Q: The site on this acyl-ACP thioesterase from Candidatus Ornithobacterium hominis mixes oily side chains with charged and polar ones, mostly on helices. How does a nanobody cover the oily parts without stranding the polar groups?

The target is: MIYKTKIKVRWSDLDANQHLANSQFLNFTSAARMEALEFCGLPLHRLYELHRGPVILEEKINYYKEVMPGRTLIIHTEIDGFSSNGVLFSFKQNIYSEEGLHHAHATLFGCWLNMQERKMAKDLPEEMLESLKKILSKNVRELNFQDIKKLNPKPQNIHLEELL

The starting nanobody is: QVQLVESGGGLVQPGGSLRLSCAASGFTFNIHYLYWVRQAPGKGPEWLSHMNLVLETEKYTDSVKGRFTISRDNAKNTLYLQMNSLKPDDTAVYYCVAVTMHRGLIFYWGQGTQVTVSS

Structure prediction before any mutation:
């Protein structure tokens, strides 16, 4: 399923060059993902009640064309990756103008946190798993724990003498 | 620090109206949602209404739809709940809640304001 969100670009969303700021593209893709979750029966307050919070592990965005002021954007949102227990997910999102101009492509890989234990959830409530399955892409890729292990570069703390 | 302070609660007769306010301070620009939530004595929280600050959309639970209106004054950084046709069942503490995705899913709660609807 492809979920579709309309967003009006406001003056407060612009950078100094009077184009949509790069940071606002990610704010828009985030809002579109949340709207898709709400559509399938998982508004943020329901996630709160279920003690499940999404965590972003990796996010990529390609910027194609600048967005002029006063435009309305159409964001396509798909869950294109899903683990068998639903704890791992990936999103694919595309941002278009109302005329179909391709402005950006974004991908996100993440997991569900158990908010009581403050660690990656071991499973999902059945309600949540069933809801998420309603908005899966036609060609959803199966994810597993090795997909986390493949994330690079790995974190390395810096010595304080080298920080500044 | 994110801070939310509710006001405008009080005692009102059935059928009456109140407007609640929520003054917000200390927010970064990453707040995505503002909620009104109520909790009656001995009951769990009831999520009444929210505003999506990015999409500029509003949602209501069925029990208040048509009677309550959520709104925001951006210049004053203030969230409102206009409550009309109040019923005794609307008696509760009303909270303003802000939600951010900055460090996972984080809910910031205000202190609450008491609304009592009785004859």
């Amino acid at each position: 399923m492809i979920y579709k969100t309309k967003i009006k670009v406001r003056w407060s969303d612009l950078d100094a060059n009077q184009h949509l700021a790069n940071s606002q593209f990610l704010n828009f893709t985030s809002a579109a993902r949340m709207e898709a979750l709400e559509f399938c029966g998982l508004p943020l307050h329901r996630l709160y009640e279920l003690h499940r919070g999404p965590v972003i592990l990796e996010e990529k965005i390609n910027y194609y064309k600048e967005v002029m002021p006063g435009r309305t954007l159409i964001i396509h949102t798909e869950i294109d990756g899903f683990s068998s227990n639903g704890v791992l997910f990936s999103f694919k999102q595309n941002i278009y103008s109302e005329e179909g101009l391709h402005h950006a492509h974004a991908t996100l890989f993440g997991c569900w946190l158990n908010m009581q234990e403050r660690k990656m959830a071991k499973d999902l409530p059945e309600e949540m798993l069933e809801s998420l399955k309603k908005i899966l892409s036609k060609n959803v890729r199966e994810l597993n724990f090795q997909d986390i292990k493949k994330l690079n570069p790995k974190p390395q703390n810096i010595h304080l003498e080298e920080l500044l | 620090q994110v801070q939310l302070v509710e006001s405008g609660g009080g005692l009102v007769q059935p059928g009456g109206s109140l407007r609640l306010s929520c003054a917000a301070s200390g927010f970064t620009f990453n707040i995505h949602y503002l909620y009104w939530v109520r909790q009656a004595p001995g009951k769990g929280p009831e999520w009444l209404s929210h505003m999506n600050l990015v999409l500029e959309t509003e949602k209501y639970t069925d029990s208040v739809k048509g009677r309550f209106t959520i709104s925001r004054d951006n210049a004053k950084n203030t969230l409102y709940l206009q409550m009309n046709s109040l019923k005794p069942d609307d008696t509760a503490v009303y909270y303003c809640v802000a939600v951010t995705m900055h460090r996972g899913l984080i809910f910031y709660w205000g202190q609450g304001t008491q609304v009592t609807v009785s004859s």

A: Substitutions probe that, each variant being made from and compared with the parent, the best design so far. All structures and binding effects are computed estimates that only experiments could confirm. Numbering runs sequentially along each chain, not by an antibody scheme.

Q: Does F107Q, in the binder's CDR3, leave binding intact?

A: No, predicted binding is severely impaired. F107 lies against target L44, H45 and Y48, while glutamine reaches only Y48, and binder Y35 loses its hydrogen bonds to target H45. A polar amide probably covers this patch poorly.

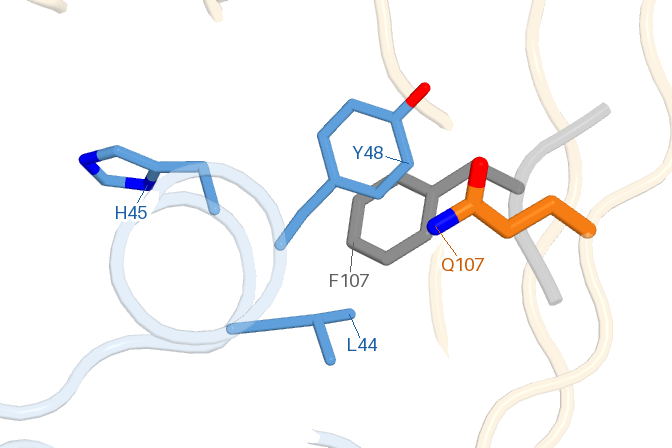
F107Q beside target L44, H45 and Y48, with the old side chain gray, the new one orange and target residues blue. Throughout, dashed lines are the polar contacts of just the one model drawn; the text follows the consensus of the predictions, so the two can differ.

Q: How does L105V with F107I compare with the parent?

A: It falls far short in predicted affinity. In CDR3, valine keeps target L44 and P54 but loses L47 and G53, and isoleucine retains only target Y48. Both are still hydrophobic, so reach and shape seem to matter.

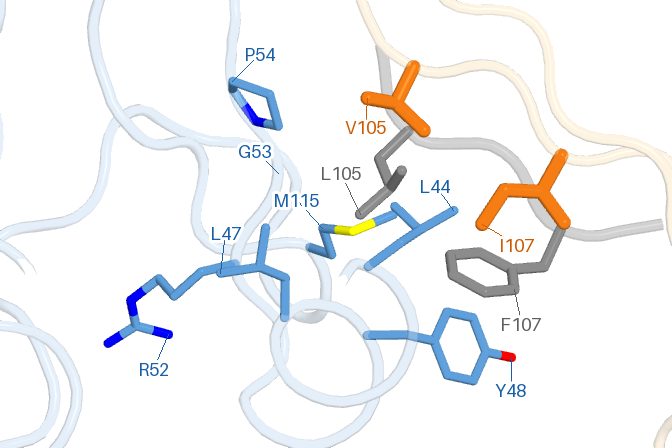
L105V and F107I near target L44, L47, Y48, G53 and P54.

Q: Is E58I, in CDR2, bad news for binding?

A: No, the prediction is good news, and this becomes the parent. Neither side chain steadily touches the target, so contacts do not explain the gain.

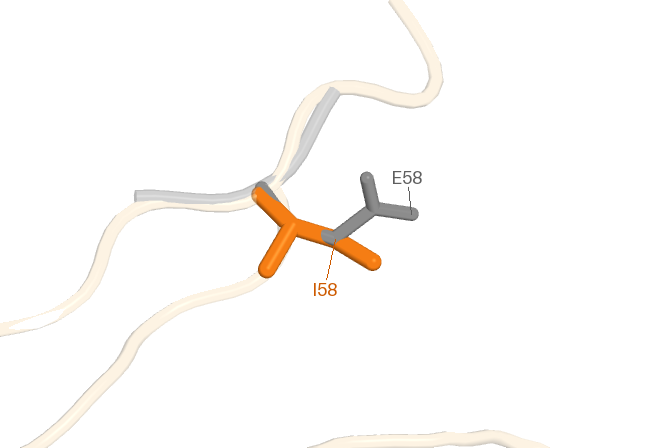
E58I, with no target residue close enough to draw.

Q: Does binding survive E56L with F107W?

A: Yes, it is predicted to be essentially untouched, and the parent stays. In CDR2, leucine replaces a salt bridge to target R10 with packing against it. Tryptophan loses target H45 but still covers L44 and Y48, suggesting that another aromatic ring can serve.

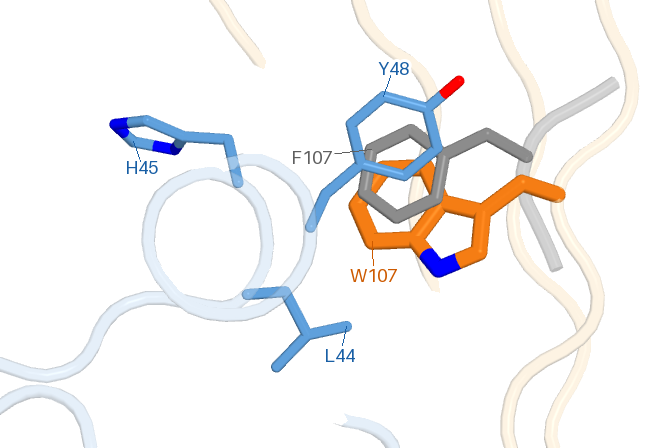
F107W beside target L44, H45 and Y48.

Q: Where does L55H with F107M stand against the parent?

A: Far below it in predicted affinity. Binder L55, in CDR2, rests on target T5, I7, A31 and E35. Histidine hydrogen-bonds to target E35 and the K6 backbone but gives up T5, I7 and A31. Methionine at 107 holds only target Y48. Either loss of packing could be responsible.

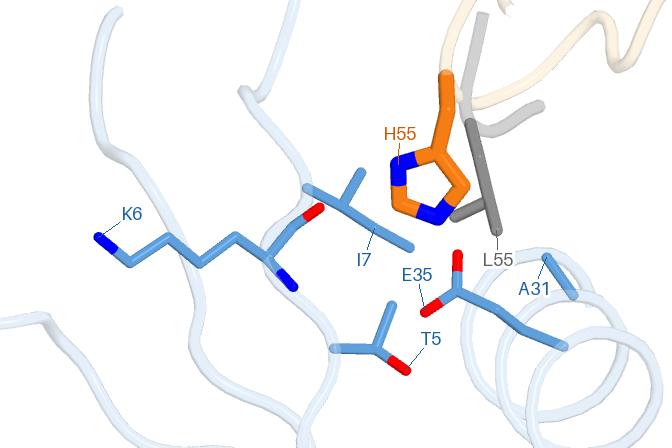
L55H among target T5, K6, I7, A31 and E35.

Q: Does Y35F with E56V harm binding?

A: It is predicted neither to harm nor to help, so the parent stays. Without its hydroxyl, CDR1 residue 35 loses its hydrogen bonds to target H45 and packs on L44 instead. Valine leans on target R10 without a salt bridge, while binder K59 gains one with target E38, perhaps compensating.

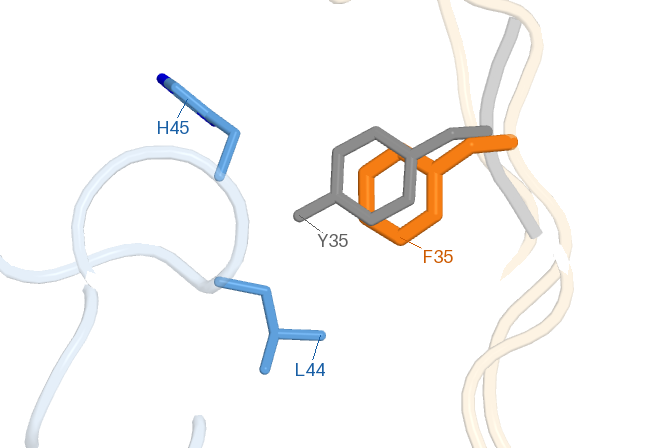
Y35F beside target L44 and H45.

Q: Do H32N, V54I and E56R together preserve binding?

A: No, they impair predicted binding. Asparagine in CDR1 loses the histidine's contact with target M34, while isoleucine in CDR2 adds target N27 to F28 and A31. Arginine pairs with target D13 but brings positive charge close to R10. Repulsion or lost packing may outweigh the gains.

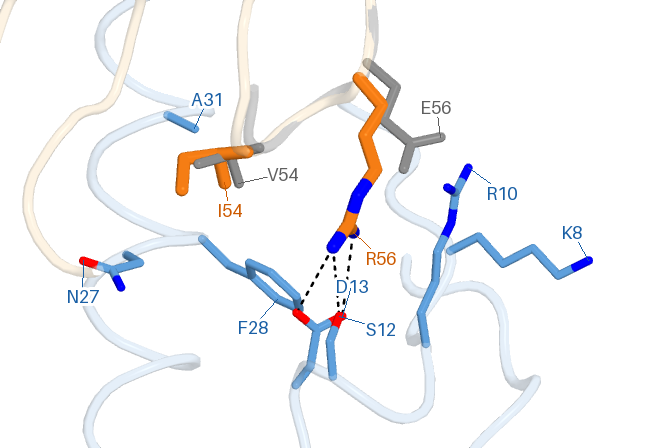
V54I and E56R near target R10, S12, D13, N27, F28 and A31.

Q: How does F29I, in CDR1, measure up?

A: It falls short of the parent in predicted affinity. Neither residue makes steady target contact, so the interface offers no explanation. The phenylalanine may support the loop's shape.

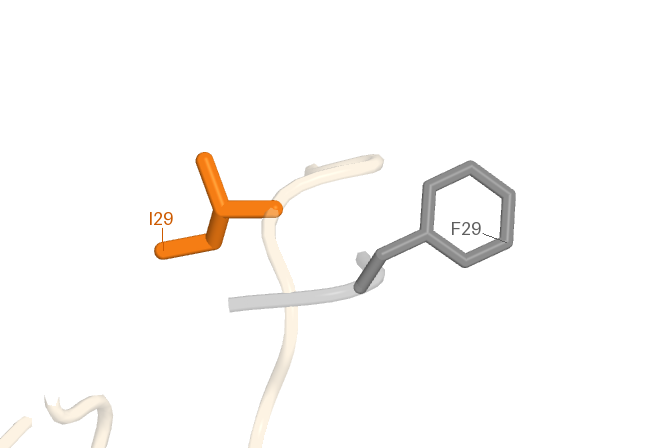
F29I, with no target residue close enough to draw.

Q: Is the combination of N30P, E56G and G104E bad news?

A: No, predicted binding improves, and all three pass into the new parent. Proline gives CDR1 a new contact with target N27, while glycine gives up the salt bridge to target R10. In CDR3, G104 only grazed the target, but glutamate pairs with target R118. Binder M101 also gains target S30 and I56. No single substitution can take the credit.

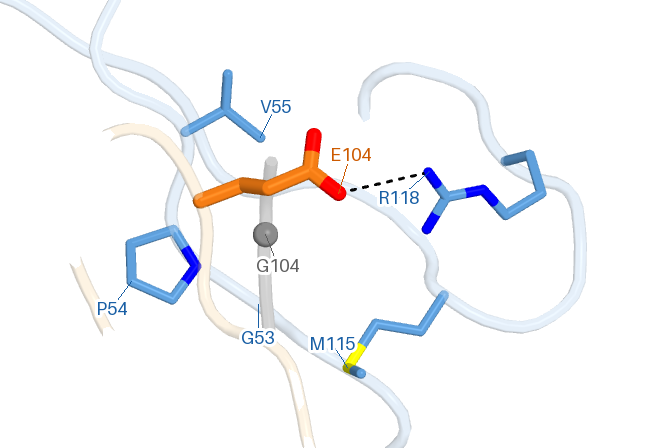
G104E near target G53, P54, V55, M115 and R118.

Q: Does N52F with V54F leave binding intact?

A: No, the predicted loss is large. In CDR2, F52 reaches target A31 and M34, where asparagine had no steady contact, and F54 adds target N27. Yet binder L53 loses its backbone hydrogen bond to target R10, and binder M101 loses target S30 and I56. The two rings may crowd the interface.

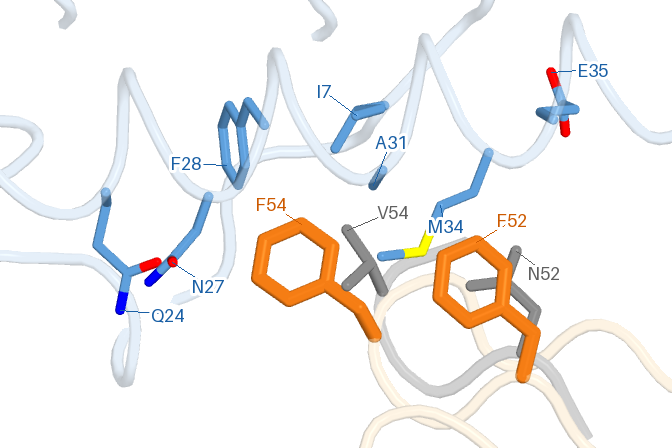
V54F and N52F near target N27, F28, A31 and M34.

Q: How does H50F with V99I compare?

A: Its predicted affinity is below the parent's. CDR2 residue 50 only brushes target E38 either way, while isoleucine in CDR3 packs on target L44, which valine hardly reached. These contacts do not account for the decline.

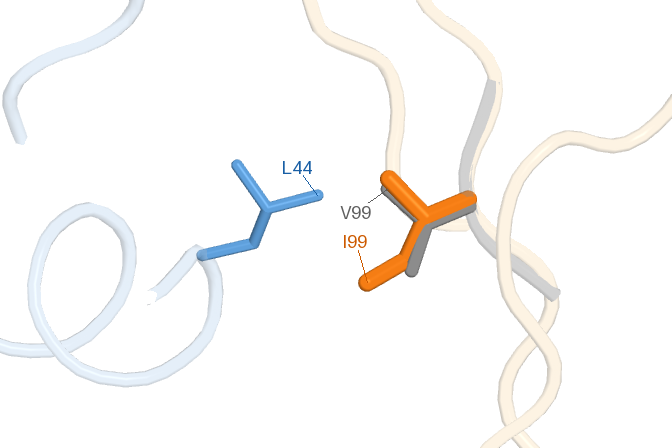
V99I beside target L44.

Q: Is N52R with V54Y a setback?

A: No, it is predicted to bind better and becomes the parent. Arginine forms a salt bridge with target E38, which asparagine did not reach. Tyrosine keeps valine's contacts with target F28 and A31, and both packs on and hydrogen-bonds to N27. Compared with the two phenylalanines, this pair seems better matched to the polar groups here, though their contributions cannot be separated.

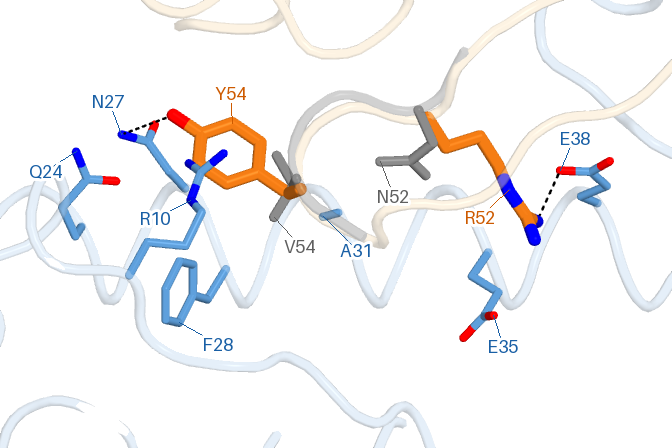
V54Y and N52R near target N27, F28, A31, E35 and E38.

Q: Does binding withstand Y35F with L53I?

A: Yes, the prediction is essentially unchanged, and the parent stays. F35 again trades target H45 for L44. In CDR2, I53 makes a backbone hydrogen bond to target R10, which leucine only skimmed. The Y35 hydroxyl looks dispensable, at least in these combinations.

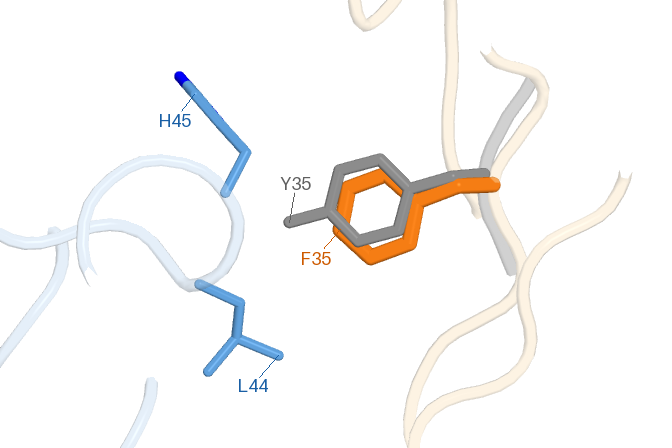
Y35F beside target L44 and H45.

Q: How does L105K fare against the parent?

A: It falls far short in predicted affinity. Lysine still touches target L44 and P54 but loses G53, and binder M101 slips off target P54. Its charge probably sits poorly on this nonpolar surface, with no salt bridge to offset it.

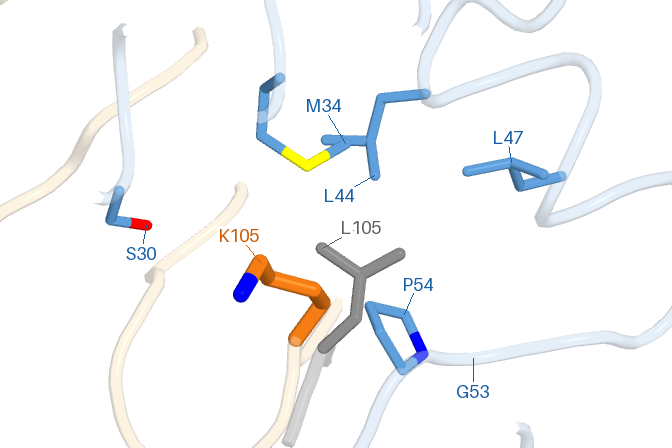
L105K among target M34, L44, L47, G53 and P54.

Q: Do Y33F, Y54V and F107L together spell trouble?

A: Yes, serious trouble for predicted binding. In CDR1, F33 keeps target M34 and L44 but loses the hydrogen bond to E38. V54 gives up target N27, though it gains I7 and a backbone hydrogen bond to R10. L107 loses target L44 and M115, keeping only Y48, like the earlier non-aromatic replacements.

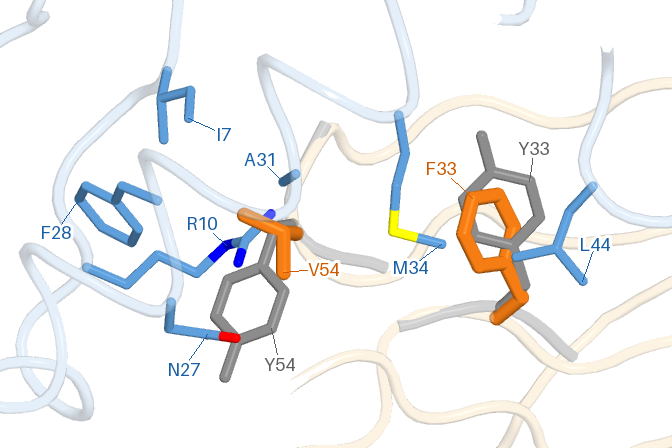
Y54V and Y33F near target I7, R10, N27, F28, A31, M34 and L44.

Q: Is binding preserved with Y35N, R52M and F107Y?

A: Yes, it is predicted to be about the same, so the parent stays. N35 loses target H45, and M52 exchanges the salt bridge to target E38 for packing on M34 and E35. Y107 loses target M115 but spans L44 and Y48, as tryptophan did, again suggesting that the ring is what counts.

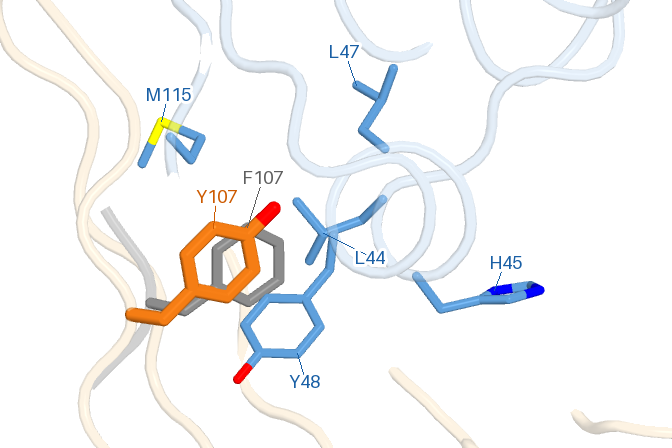
F107Y near target L44, H45, L47, Y48 and M115.

Q: How does the variant with R52H, Y54E and F107L compare?

A: It is far behind the parent in predicted affinity. H52 touches target A31 but loses the salt bridge to E38. E54 pairs with target R10, yet approaches the like charge of D13 and abandons N27 and F28. L107 again holds only target Y48. All three may contribute.

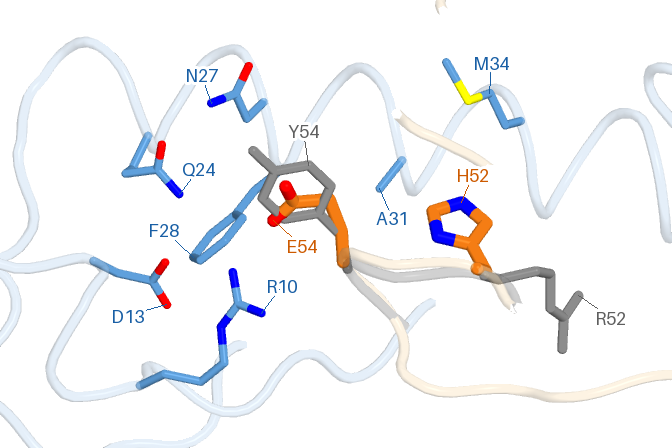
Y54E and R52H near target R10, D13, N27, F28 and A31.

Q: Which design is best overall?

A: The one carrying N30P, N52R, V54Y, E56G, E58I and G104E. It is predicted to bind far better than the start, with a confidently modelled interface.

Its sequence is: QVQLVESGGGLVQPGGSLRLSCAASGFTFPIHYLYWVRQAPGKGPEWLSHMRLYLGTIKYTDSVKGRFTISRDNAKNTLYLQMNSLKPDDTAVYYCVAVTMHRELIFYWGQGTQVTVSS

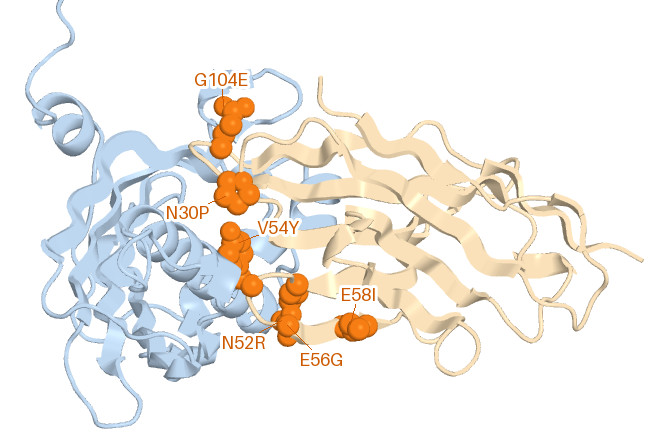
The final complex, with the target pale blue, the binder pale orange and side chains that differ from the start as orange spheres.

Q: What does this target want from a binder?

A: The predictions favor hydrophobic cover from CDR3: an aromatic ring at binder 107 across target L44 and Y48, and leucine at binder 105 against target L44, G53 and P54. Every variant with a non-aromatic residue at 107 fares much worse, though only glutamine appears alone. Binder M101 and Y33 cover target M34, binder L55 meets target I7, and framework W47 and W109 flank target Y48.

Around that packing, the predictions favor tyrosine at binder 54 against target N27 and F28, together with arginine at binder 52 facing target E38, though methionine at 52 is tolerated in one combination. The binder's Y35 hydrogen bonds and E56 salt bridge appear negotiable. The predictions argue against charge at binder 105, replacing binder F29 with isoleucine, and paired phenylalanines at binder 52 and 54. Less certainly, they discourage new charges near target R10 and D13, where attraction to one can bring repulsion from the other.